A nanobody against a bacterial pleckstrin homology domain-containing protein

The target, a pleckstrin homology domain-containing protein from Mycobacteriaceae: MAELRRDGDQLEVRLTVTEKIAGLRGNIRVPASAVAAVAVADQPLSAVAGVRAPGLHLPGRTKIGTWRHAGRKTFAVARRGVPAIRVDLVGQRYDRLVISQPDAATVAEALG

The starting nanobody, numbered sequentially along its chain: EVQLVESGGGLVQAGGSLRLSCVASGIDIRDAGLAWYRQPPGNERDWVATIFLGLTQDADSVKGRFTVSRDNAKNTLYLQMNSLEPEDTATYYCWDEDNDIWGQGTLVTVSS

Every structure and binding effect described here was predicted by computation, not measured.

The variant F52L/D100L was predicted to bind far worse than the starting design, the initial baseline. In the nanobody's CDR2, Phe52 had rested against the target's helical Lys20 and loop residues Leu24, Arg25 and Gly26, while Asp100 in CDR3 lay against target Arg93. The leucines removed a ring and a negative charge together, and with no reliable docking neither could be singled out.

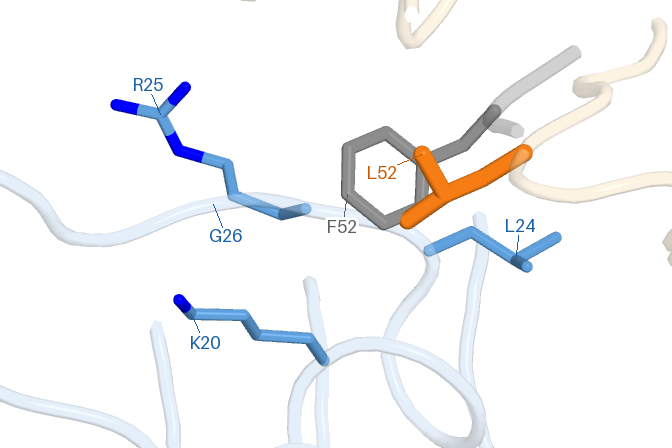
F52L beside target Lys20, Leu24, Arg25 and Gly26, with the old side chain gray, the new one orange and target residues blue. In every panel, a dashed line is a polar contact in that particular model; the text follows the consensus of the predictions, so the two can differ.

F52V/T56R/D98Y/N99Q was predicted to diminish binding sharply. Besides shrinking Phe52, it replaced CDR3's Asp98, whose backbone had hydrogen-bonded to target Arg93, and two residues at the edge of the interface. The arrangement of this complex was too uncertain to interpret.

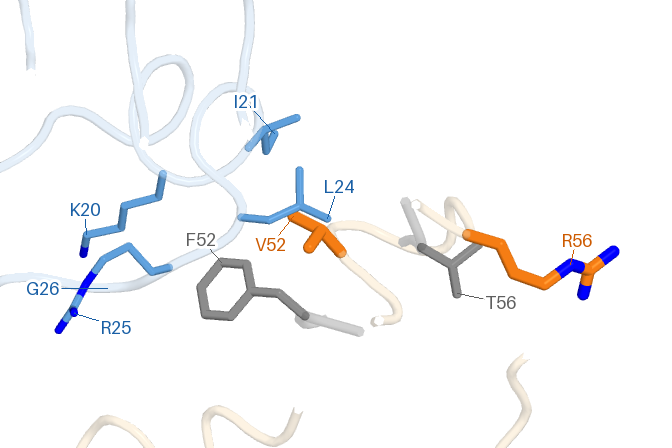
F52V and T56R, overlaid on the earlier pose, with target Lys20, Ile21, Leu24, Arg25 and Gly26.

With F52P/Q57P, the nanobody was predicted to bind much worse and had no convincing pose. Gln57 in CDR2 had lain against a target strand at Pro54, hydrogen-bonding to Arg52 and the backbone of Gly55. Proline cannot supply those bonds, and two prolines may also have distorted CDR2.

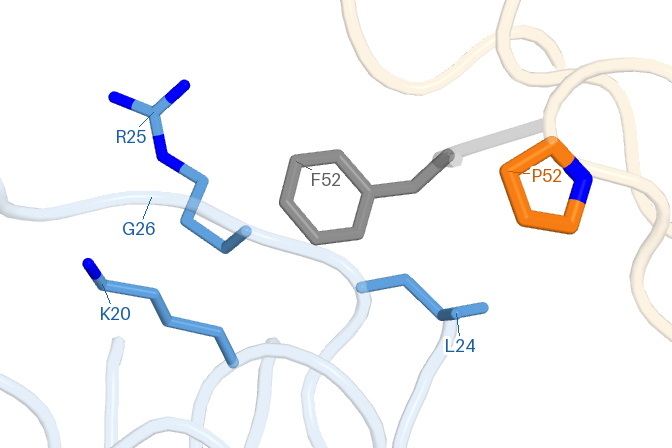
F52P with target Lys20, Leu24, Arg25 and Gly26.

F52S left predicted binding about level and was not kept. Serine only grazed target Leu24, and the nanobody lost contacts with target Arg25, Arg68 and Arg93. However, its Glu44 reached target Ala70, Leu55 met Leu24, and Gln57 bonded to the backbone of Ala22. This rearrangement may have offset the missing ring.

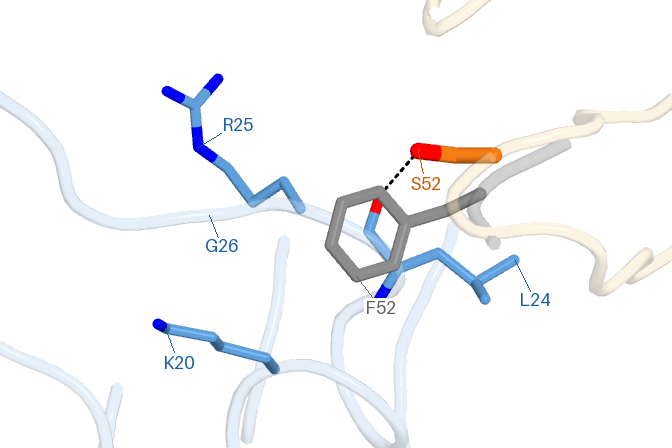
F52S with target Lys20, Leu24, Arg25 and Gly26.

F52Y was predicted to boost binding and became the baseline. Tyrosine covered the same target residues as phenylalanine, so the contacts did not explain the gain. Plausibly, its ring suited leucine and the aliphatic stems of lysine and arginine, while its hydroxyl suited the polar surroundings.

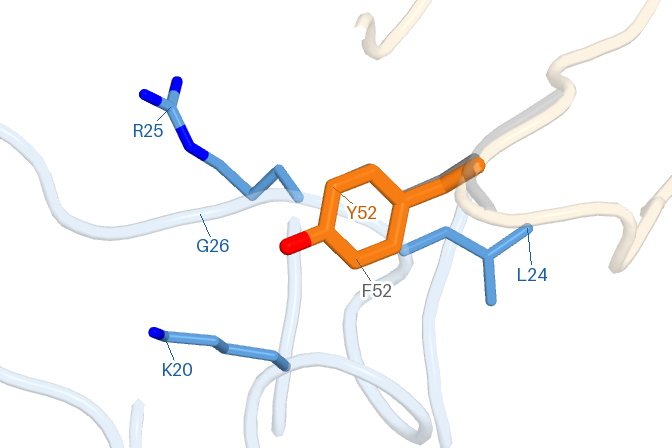
F52Y with target Lys20, Leu24, Arg25 and Gly26.

Y52Q was predicted to diminish binding severely, leaving no dependable model of the complex. Flexible, polar glutamine was presumably a poor substitute for a ring against target Leu24 and its neighbors. Yet serine had been tolerated, so the loss of aromaticity could not be the whole explanation.

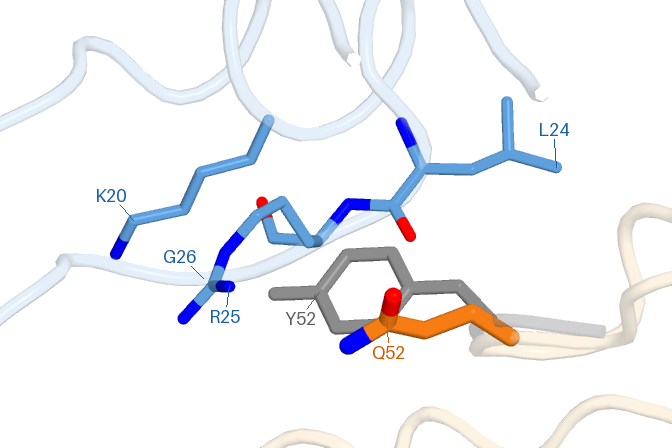
Y52Q, overlaid on the earlier pose, with target Lys20, Leu24, Arg25 and Gly26.

The variant G33S/L55Y was predicted to bind better, and both changes were carried forward. In CDR1, Gly33 had made no steady contact, whereas serine hydrogen-bonded to the backbone of target Leu24 and lay against Arg25. In CDR2, Tyr55 took over leucine's contact with Ile21 on the target helix. Either the new bond or the broader side chain could have helped.

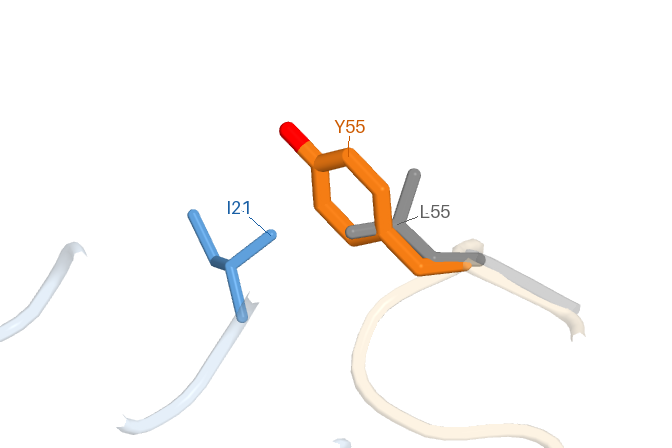
L55Y with target Ile21.

For S33R/T50V/Y52M/Y55M, the prediction was much worse binding, without a credible pose. The changes removed both CDR2 tyrosines and the hydroxyl of Thr50, a CDR2 residue that had touched target Leu24 and Pro54. Replacing Ser33 with a bulky cation near target Arg25 may have added to the cost.

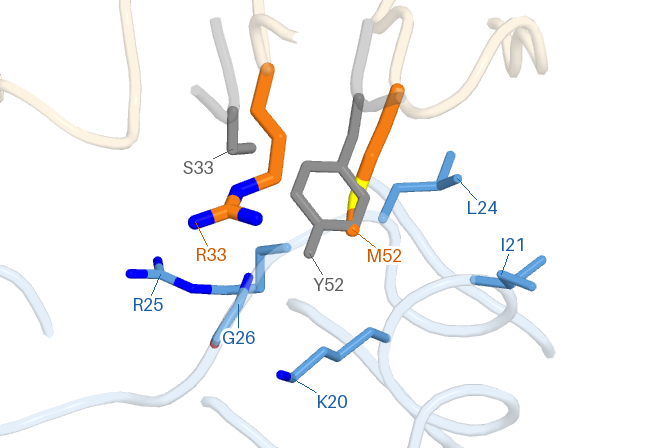
Y52M and S33R with target Lys20, Ile21, Leu24, Arg25 and Gly26.

E97N made little difference to predicted binding, and the baseline stood. Glu97 in CDR3 had formed a salt bridge with target Arg25 and a hydrogen bond with Tyr94. Asparagine gave up both but hydrogen-bonded to Arg25 and kept the backbone bond to Arg93. The nanobody's Asp98 also lost its salt bridge to Arg25. Neutral hydrogen bonding apparently served about as well as charge pairing here.

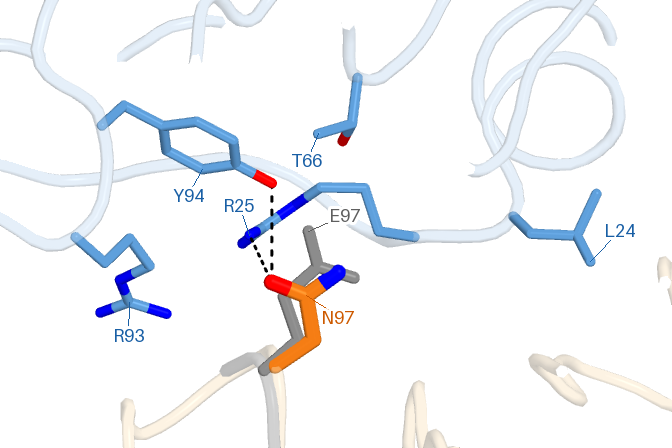
E97N with target Leu24, Arg25, Thr66, Arg93 and Tyr94.

Q57R/D100N was predicted to bind far worse. Arg57 lay against target Leu24 and Pro54 but lacked glutamine's hydrogen bonds to Arg52 and Gly55, while Asn100 still touched target Arg93. The missing bonds were a likely cause, though both changes also made the nanobody more positive opposite an arginine-rich surface.

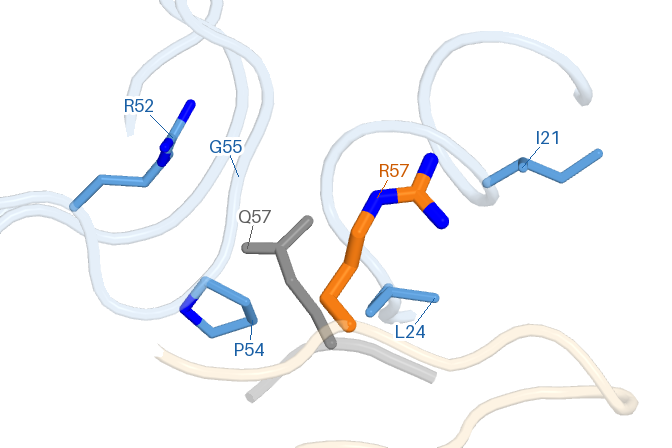
Q57R with target Ile21, Leu24, Arg52, Pro54 and Gly55.

Y55I/E97K was also predicted to diminish binding greatly, and its docking was uncertain. Lysine put a positive charge where glutamate had paired with target Arg25, making repulsion a reasonable suspect. The accompanying loss of the ring beside target Ile21 could have contributed.

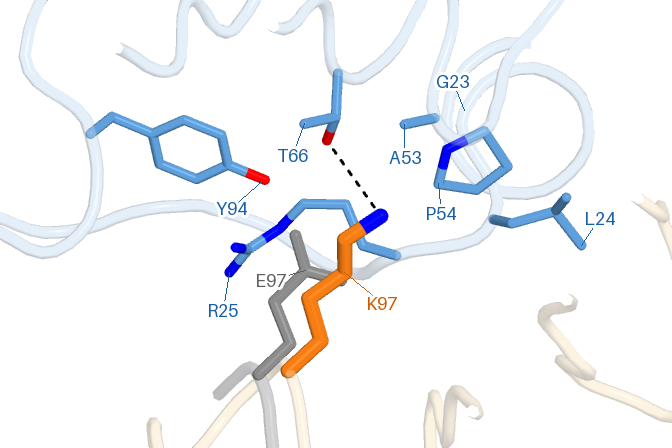
E97K with target Gly23, Leu24, Arg25, Ala53, Pro54, Thr66 and Tyr94.

A32D/D58Y/E97N/N99H was predicted to boost binding and became the baseline. Asn97 hydrogen-bonded to target Arg25 and Tyr94 and kept its backbone bond to Arg93, although the salt bridges to Arg25 disappeared. The nanobody's Tyr37 and Trp95 gained contact with target Lys73. Positions 32 in CDR1 and 58 in CDR2 made no steady contact before or after, and position 99 in CDR3 still only brushed target Arg93. Since E97N alone had been neutral, the other changes probably contributed indirectly.

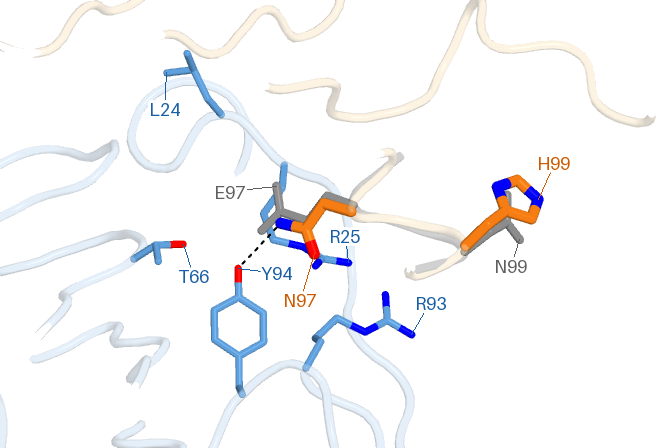
E97N and N99H with target Leu24, Arg25, Thr66, Arg93 and Tyr94.

With T50I, the nanobody was predicted to bind far worse. Isoleucine touched target Leu24 and Pro54 just as threonine had, but Tyr37 and Trp95 lost target Lys73, and the framework's Asp46 lost its salt bridge to target Arg68. The larger side chain may have wedged the partners apart, despite its hydrophobic neighbors.

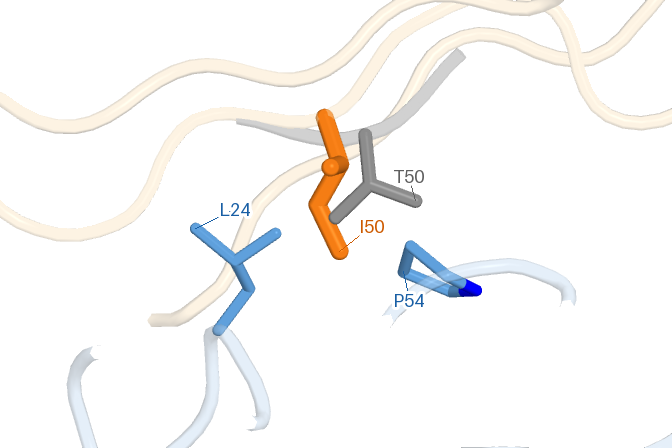
T50I with target Leu24 and Pro54.

T56W had no clear effect on predicted binding and was not retained. Like threonine, tryptophan at this CDR2 position scarcely reached target Leu24, which suggested that the extra bulk found nothing to cover.

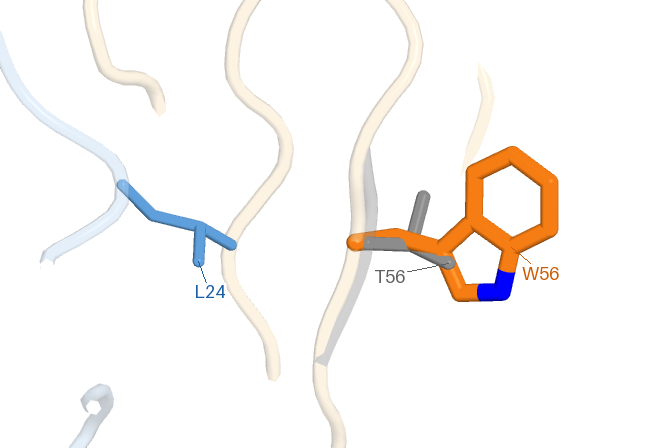
T56W with target Leu24.

T50I/Y52M/N97S/D98N was predicted to diminish binding steeply and yielded no trustworthy pose. It included T50I, already costly alone. It also removed the Tyr52 ring, shortened the side chain bonded to target Arg25 and Tyr94, and neutralized Asp98, changes whose separate effects remained unknown.

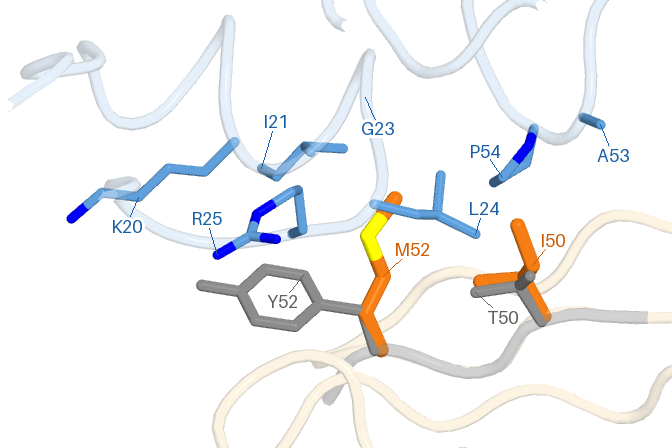
Y52M and T50I, overlaid on the earlier pose, with target Lys20, Ile21, Gly23, Leu24, Arg25, Ala53 and Pro54.

Y55D was predicted to bind worse. Tyrosine had packed against target Ile21, whereas aspartate only skimmed Ile21 and Leu24. The nanobody also lost Tyr37's contact with target Lys73 and Asp46's salt bridge to Arg68. A short carboxylate seemed ill suited to this hydrophobic spot, however basic the surrounding surface.

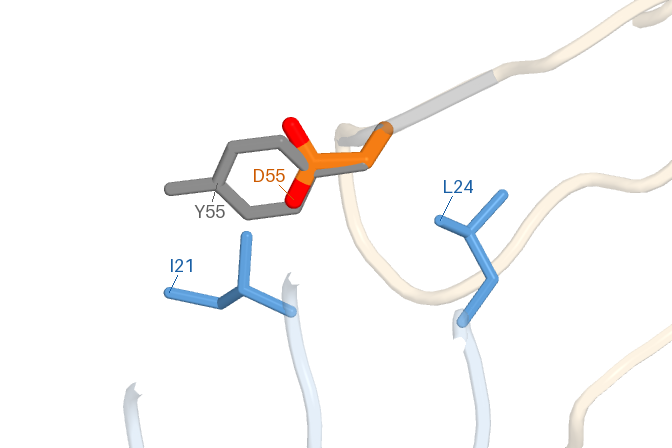
Y55D with target Ile21 and Leu24.

S33R/Y55K/Q57H/D100Q was predicted to bind much worse, with no reliable placement on the target. It replaced the hydrogen-bonding Ser33 and Gln57, put a charge where tyrosine had met target Ile21, and removed the acid beside target Arg93. Added positive charge was a plausible cause, but no single change could be blamed.

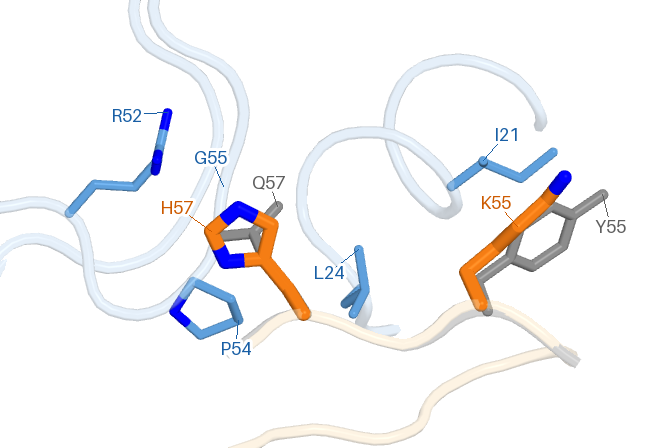
Q57H and Y55K, overlaid on the earlier pose, with target Ile21, Leu24, Arg52, Pro54 and Gly55.

The best design combined A32D/G33S/F52Y/L55Y/D58Y/E97N/N99H. It had a confidently modelled interface and was predicted to bind far better than the starting nanobody.

Its sequence: EVQLVESGGGLVQAGGSLRLSCVASGIDIRDDSLAWYRQPPGNERDWVATIYLGYTQYADSVKGRFTVSRDNAKNTLYLQMNSLEPEDTATYYCWDNDHDIWGQGTLVTVSS

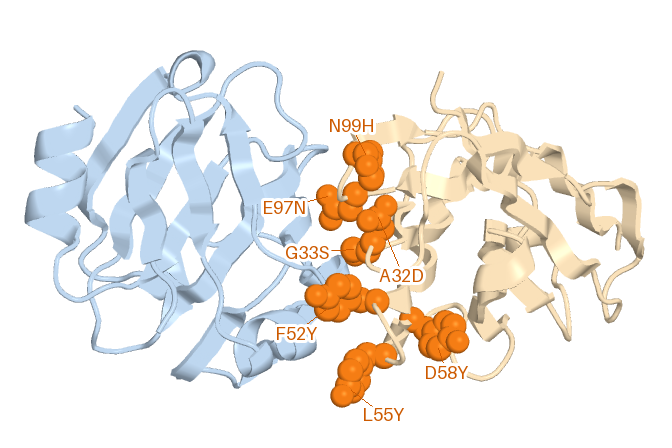
The whole final complex, with the target pale blue, the nanobody pale orange and side chains that differ from the start as orange spheres.

The predictions favored a nanobody that covered the target's hydrophobic residues and offered polar partners to its arginines. Tyrosine was preferred at binder position 52, against target Lys20, Leu24 and Arg25, and a large uncharged side chain at 55, against Ile21. Compact threonine suited position 50, beside target Leu24 and Pro54. The favored hydrogen-bonding residues were Ser33 for the target's Leu24 backbone, Gln57 for Arg52 and Gly55, and asparagine or glutamate at 97 for Arg25 and Tyr94.

Framework residues Tyr37, Arg45, Asp46 and Trp47, never varied, met target Ala53, Pro54, Arg68 and Lys73, while Trp95, Asp98 and Asp100 gathered around target Arg93. The predictions argued against isoleucine at 50, glutamine at 52 and aspartate at 55, and offered no reward for bulk at 56. They also disfavored every variant that added lysine or arginine, although those changes always came with others.